# Side-chain replacements in a minibinder for an RNA 2',3'-cyclic phosphodiesterase

The target is the RNA 2',3'-cyclic phosphodiesterase of an unclassified Pseudoalteromonas.

Target sequence: MGPCEQARRLFFALGLSAEQKQHIKQWLSRHATLSKAPTQCRNWHLTLMFLGQVEQEQAQQLINDARKLVVPRFSLTLDEHDYWPHNGLFHLRPSAPEPHLLTLAAELRALAGQHQIHDQHSRYHPHVTLARNLKTPPKVERPMPPLQMDIDHFTLYHSTRDDQGLVYKPIAEFACS

Starting binder: DFWDLLARLERRMSRREFYEFSLFYREARRARRRARGLGGSEEEEEELDEEEDMYLSADELRDIYREFRRQ

All structures here are computed, and the effect of each replacement is inferred from those predictions, not measured.

## 1. S22R

S22R is predicted to be severely damaging. In the starting binder, our first template, this small helix 2 serine rests against the target's P85. Arginine reaches further, hydrogen bonding to the target's Y83 and the backbone of P85 and L134. But binder R26 already uses those partners, and it loses its hold on P85 and H86 as the pose shifts. The two arginines probably compete for one site.

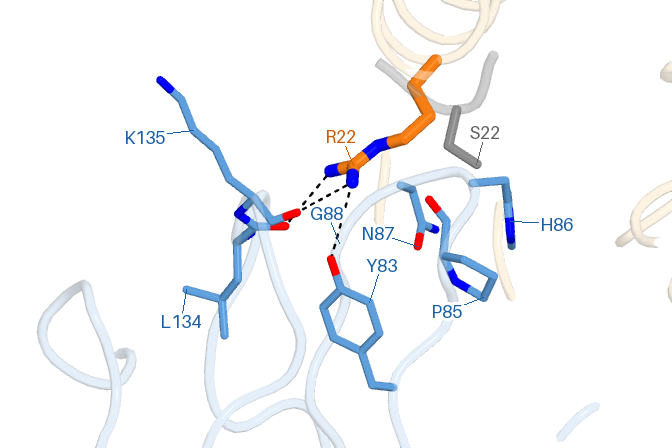
S22R near target Y83, P85, H86 and L134, with the old side chain gray, the new one orange and target residues blue. These views use one predicted model apiece and draw its polar contacts as dashes; some don't hold up in repeat predictions, and the text doesn't count them.

## 2. R26H

Computed binding is essentially unchanged with R26H. On helix 2, the arginine hydrogen bonds to the target's Y83 and the backbone of P85 and L134. Histidine gives these up but stays against H86 and N87, and bonds to N133 and the N87 backbone. One polar network seems to substitute for another. The template keeps R26.

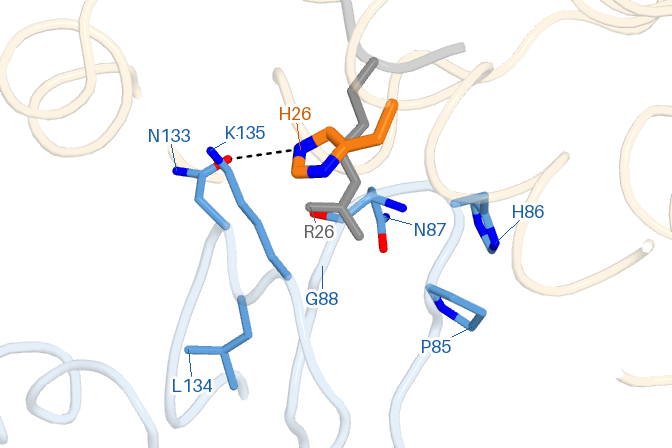
R26H among target P85, H86, N87, N133 and L134.

## 3. R26K

With R26K, computed binding goes down sharply, and the binder has no reliable placement from which to read contacts. Since histidine is tolerated and lysine is not, positive charge is unlikely to be the main requirement. The target's loops may prefer a flat group that can both stack and hydrogen bond, which arginine and histidine offer.

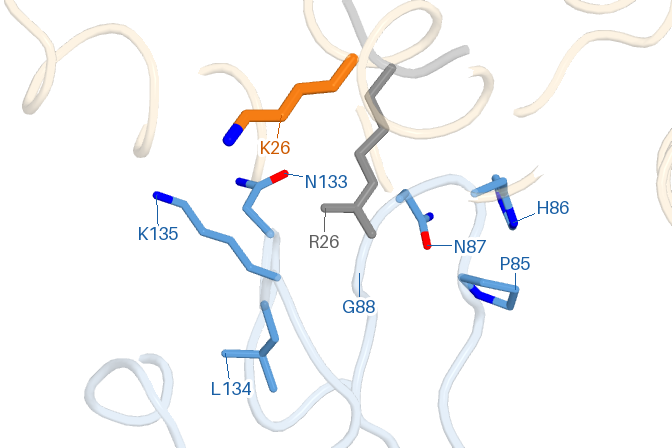
R26K beside target P85, H86, N87 and L134.

## 4. M54Q

The M54Q mutant is predicted to bind more tightly. The helix 3 methionine lies against the target's T47 and F50. Glutamine lets go of T47, keeps the F50 contact and adds a hydrogen bond to that residue's backbone, while its own main chain bonds to target Q120 and S122. An amide of similar length plausibly suits a spot where polar backbone borders an aromatic ring. This becomes the template.

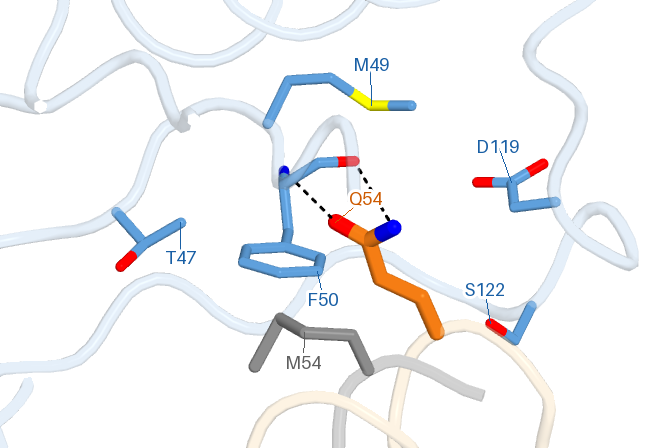
M54Q with target T47, M49, F50 and S122.

## 5. F2N+E50K+Y55V

F2N+E50K+Y55V is predicted to diminish binding greatly. In the template, binder E50 on helix 3 forms a salt bridge with the target's R132 and hydrogen bonds to H127 and T129. Lysine loses these and puts a positive charge beside R132. Binder N2 also drops the phenylalanine's contact with target H86, and V55 keeps target Q120 but loses D119. Charge reversal is the obvious suspect, though it is not isolated.

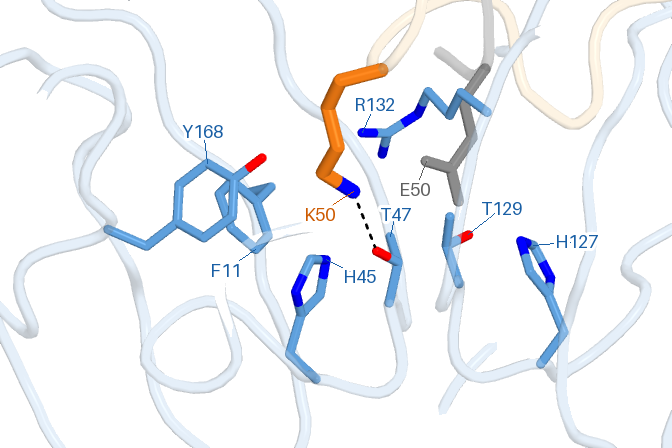
E50K facing target H127, T129, R132 and Y168.

## 6. S22H+E50Q+E51D

Computed binding falls steeply for S22H+E50Q+E51D. Binder Q50 still touches the target's R132, but without the salt bridge or the bonds to H127 and T129. Binder D51 preserves the glutamate's pairing with target R9. Meanwhile H22 bonds to the target's P85 backbone, and binder R26 loses that bond in a shifted pose, echoing S22R. Crowding at 22 and neutralizing 50 could both contribute.

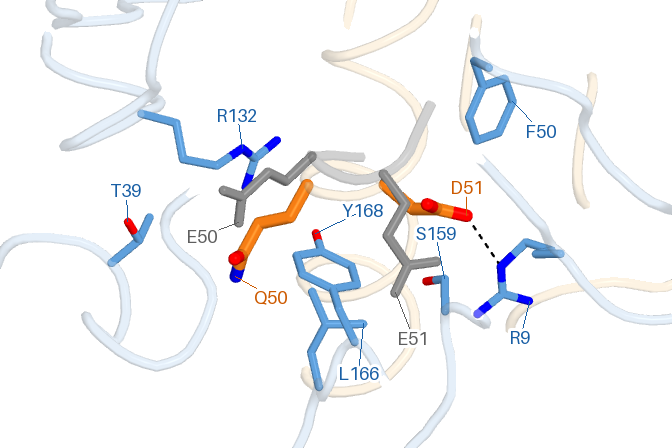
E50Q and E51D near target R9, F50, R132 and S159, with the old binder laid onto the new pose.

## 7. F2Y+S22L+E42D

F2Y+S22L+E42D is predicted to bind far more weakly. Binder Y2 keeps the phenylalanine's contact with target H86. Leucine at 22 covers the target's P85 and H86, while binder F18 comes away from P85. The shorter D42 loses the glutamate's hydrogen bond to target N133. These modest changes do not fully explain the drop, although position 22 has again been enlarged.

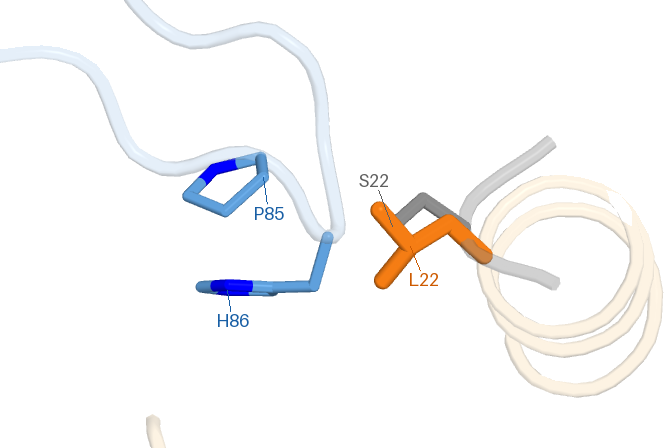
S22L against target P85 and H86.

## 8. L6I+S41T

L6I+S41T is predicted to be advantageous. On helix 1, the leucine only grazes target H86, and the isoleucine has no persistent contact. Loop position 41 brushes the target's R161 as either serine or threonine. The contacts offer no explanation, though the branched side chains might subtly alter the binder's own shape. Both replacements enter the template.

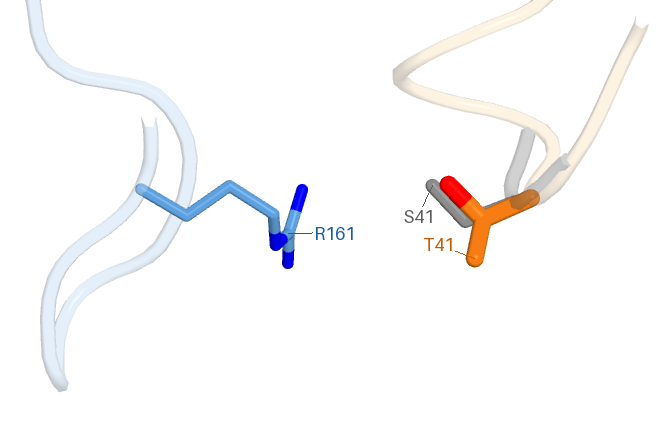
S41T near target R161.

## 9. F24H+E51Q+S57P

Computed binding goes up with F24H+E51Q+S57P. Binder Q51 stays against the target's F50 but gives up the glutamate's salt bridge to R9, so that pairing appears dispensable. Position 24 on helix 2 has no lasting target contact either way, and loop position 57 only skims target Q120. Elsewhere, binder D1 gains contacts with target S122 and R123, while binder R26 loses Y83. No single replacement can be credited, and all three join the template.

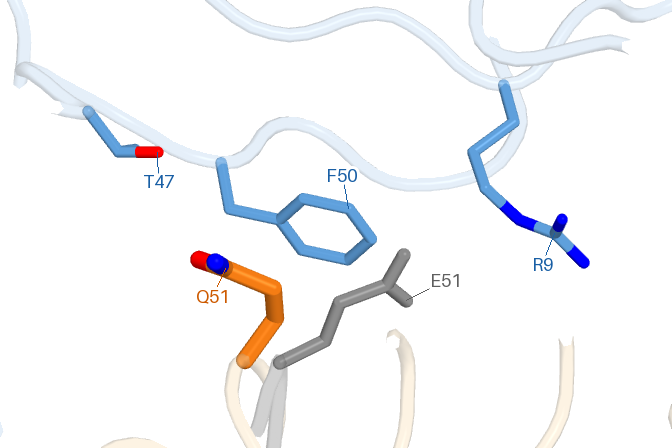
E51Q beside target R9, T47 and F50.

## 10. E10L+E44S+P57W

E10L+E44S+P57W is predicted to be highly damaging, leaving no dependable model of the complex. In the template, binder E44 on helix 3 forms a salt bridge with the target's R161, which serine cannot replace. Binder E10 and P57 make only glancing contact with target P85 and Q120, respectively. The lost charge may matter, but so may two new hydrophobic side chains.

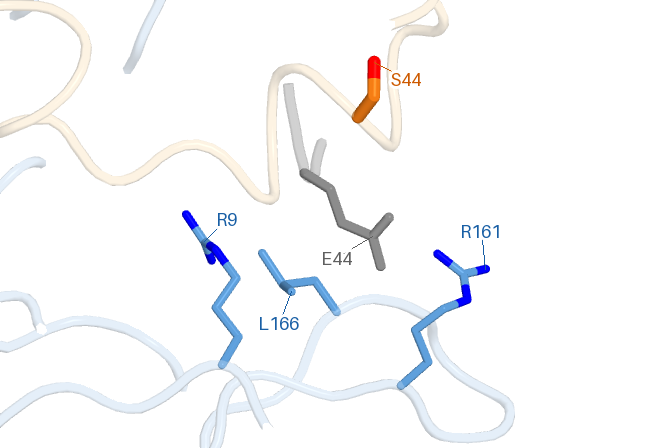
E44S near target R9, R161 and L166.

## 11. I6L

Restoring leucine with I6L is predicted to be tolerated, with no real change. In this background, either isomer rests against the target's H86, although the binder's first few residues lose some contacts with target S122 and R123. The choice of isomer seems unimportant here, which hints that S41T mattered more in mutant 8. The template retains I6.

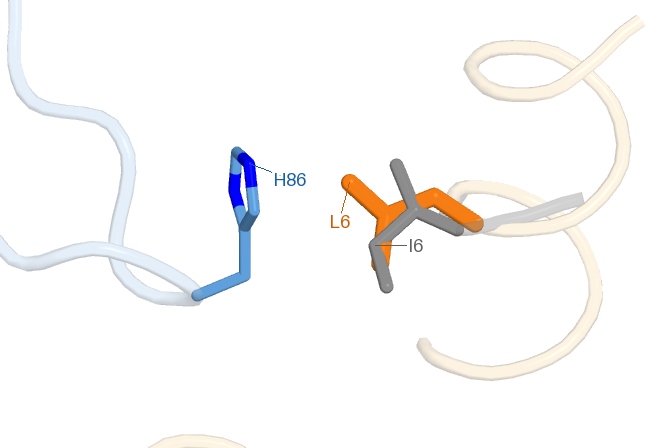
I6L next to target H86.

## 12. S22K+E47I+L56M

For S22K+E47I+L56M, computed binding drops a long way and no trustworthy pose emerges. Binder E47 on helix 3 normally pairs with the target's R9 and hydrogen bonds to S159 and Y168, none of which isoleucine can do. Lysine also adds bulk at 22, beside target H86, whereas binder L56 has no stable target contact to lose. Either of the first two replacements could be responsible.

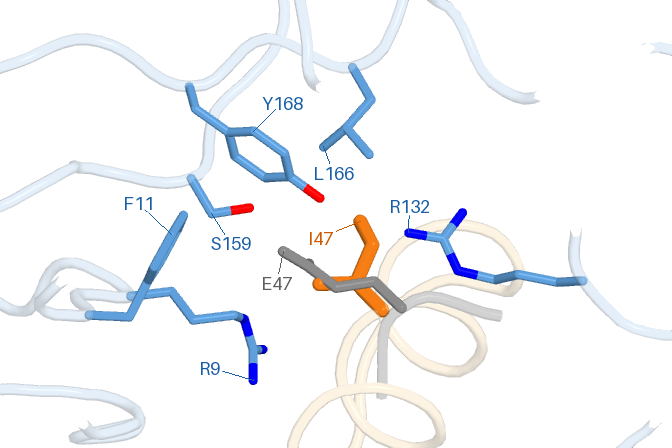
E47I among target R9, S159, L166 and Y168.

## 13. E10D

The E10D mutant is predicted to bind much more weakly. This helix 1 glutamate hardly reaches the target's P85, and aspartate makes no consistent contact, so local interactions do not account for the loss. Further off, binder D1 loses contacts with target S122 and R123. Aspartate is a poorer helix former and might disturb helix 1, but that is conjecture.

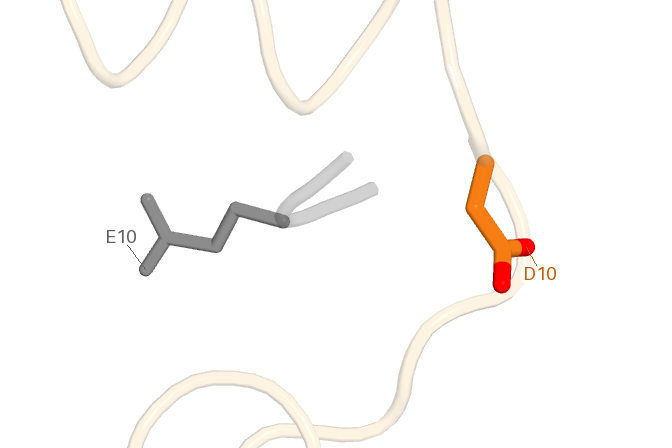
E10D with the old binder laid onto the new pose and no target residue close enough to draw.

## 14. R30M+E42D+A58G

Computed binding goes down with R30M+E42D+A58G. Binder R30 and E42 each lightly touch the target's N133, and neither replacement maintains that contact. Position 58, on helix 4, has no regular partner, but glycine could loosen the helix. The binder shifts, with I6 and F18 leaving target H86. That rearrangement may cost more than the faint contacts lost.

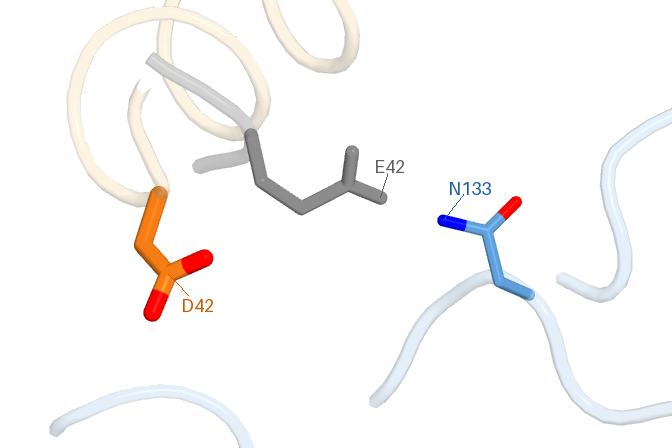
E42D near target N133.

## 15. D49M

D49M is predicted to diminish binding. The helix 3 aspartate has only a marginal contact with target N87, while methionine settles against target N133. The pose moves, and binder I6 and F18 again part from the target's H86. A new hydrophobic contact on this polar loop apparently does not repay the disturbance elsewhere.

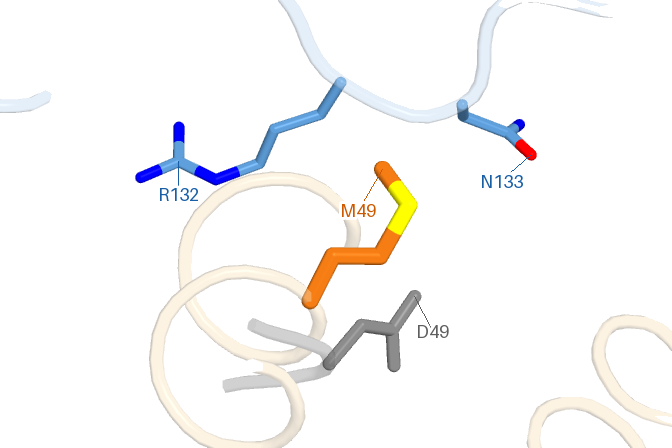
D49M beside target R132 and N133.

## 16. F18M+E47K

F18M+E47K is predicted to bind far more weakly. On helix 2, methionine keeps the phenylalanine's contact with target P85 but not H86. Lysine at binder position 47 lies against the target's R9, losing the salt bridge and the hydrogen bonds to S159 and Y168, and the pose shifts. Reversing the charge beside an arginine is the likelier cause, though F18M may add to it.

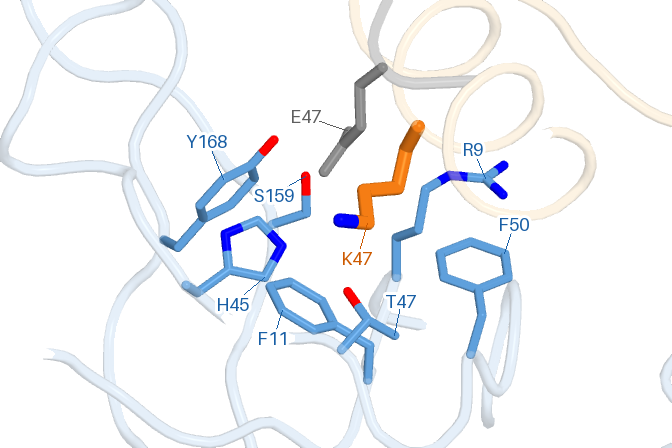
E47K near target R9, S159 and Y168.

## 17. R26K+E44R+E46F

Computed binding plunges with R26K+E44R+E46F. Binder K26 keeps a hydrogen bond to target N133 but loses the arginine's bonds to the backbone of P85, H86 and L134. On helix 3, E44R removes the salt bridge to target R161 and E46F the one to target K36. The phenylalanine ends up against target R9 in an altered pose. R26K alone was very damaging earlier, so the cost of the other two is uncertain.

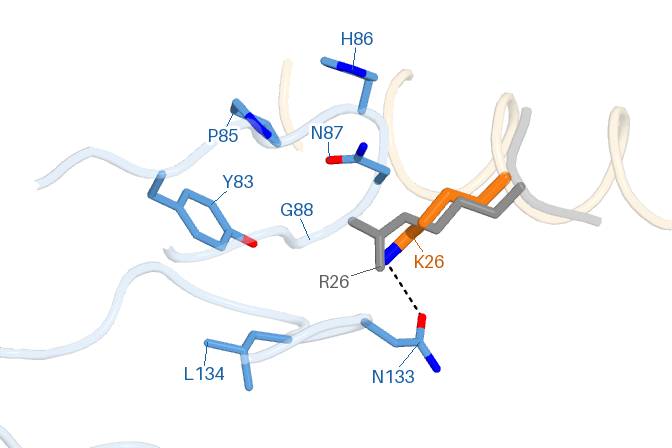
R26K among target P85, H86, N87, N133 and L134.

## 18. E43K+E47D

E43K+E47D is predicted to be strongly damaging. Binder E43 on helix 3 hydrogen bonds to the target's Q40 and L166 backbone, while lysine instead sits near the like-charged R161. Binder D47 stays acidic but pairs with R161 in a shifted pose, abandoning target R9, S159 and Y168. Glutamate's extra length may matter at 47, although the neighboring charge reversal confounds the comparison.

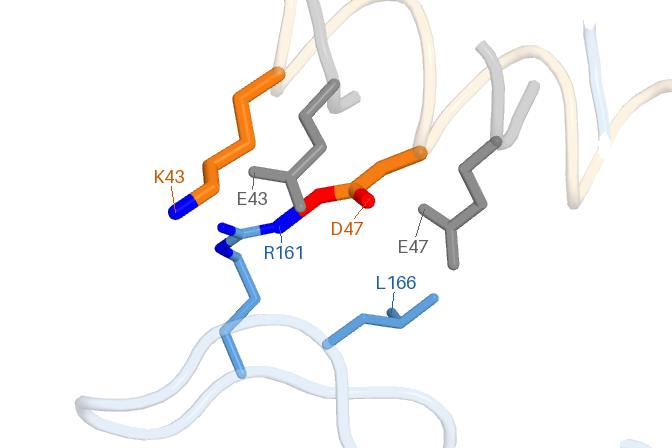
E43K and E47D near target R161 and L166, with the old binder laid onto the new pose.

## The resulting design and what the target favors

The best design is mutant 9, carrying L6I+F24H+S41T+E51Q+M54Q+S57P. It is predicted to bind far more tightly than the starting binder, with a confidently modelled interface.

Final binder: DFWDLIARLERRMSRREFYEFSLHYREARRARRRARGLGGTEEEEEELDEQEDQYLPADELRDIYREFRRQ

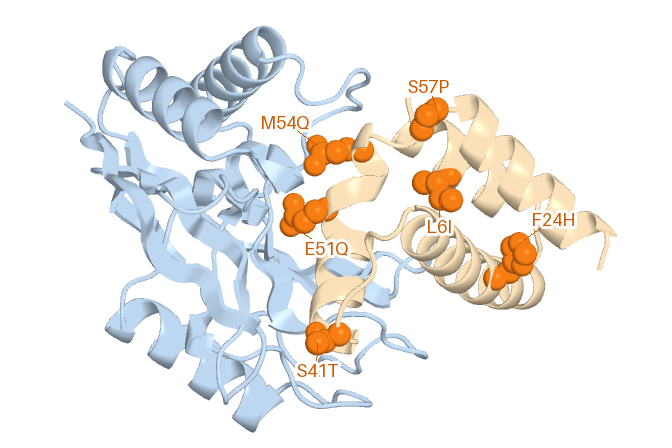
The final complex, with the target pale blue, the binder pale orange and side chains that differ from the start as orange spheres.

The predictions favor an acidic face on helix 3. Binder E44, E46, E47 and E50 pair with the target's R161, K36, R9 and R132, respectively, and binder E43 bonds to target Q40. Every mutant altering one of these fares much worse, though always with other replacements present.

Beside target F50, the predictions favor glutamine over methionine at binder position 54, the only gain traced to a single replacement, even though its side-chain hydrogen bond does not persist in the final model. Neutral Q51 is accommodated nearby, and binder L48 and Y55 supply hydrophobic contact.

Around the target's P85 and H86, the modelled interface uses the binder's aromatic F2, W3, F18 and Y25, with isoleucine or leucine at 6. Position 22 looks best kept small, and 26 suits arginine or histidine. At the N-terminus, binder D1 and D4 pair with target R123.

The predictions argue against bulk at 22, lysine at 26, methionine at 49 and positive charges on helix 3's acidic face. Even a conservative replacement such as E10D can be costly, and new contacts are poor evidence of progress when they displace existing ones.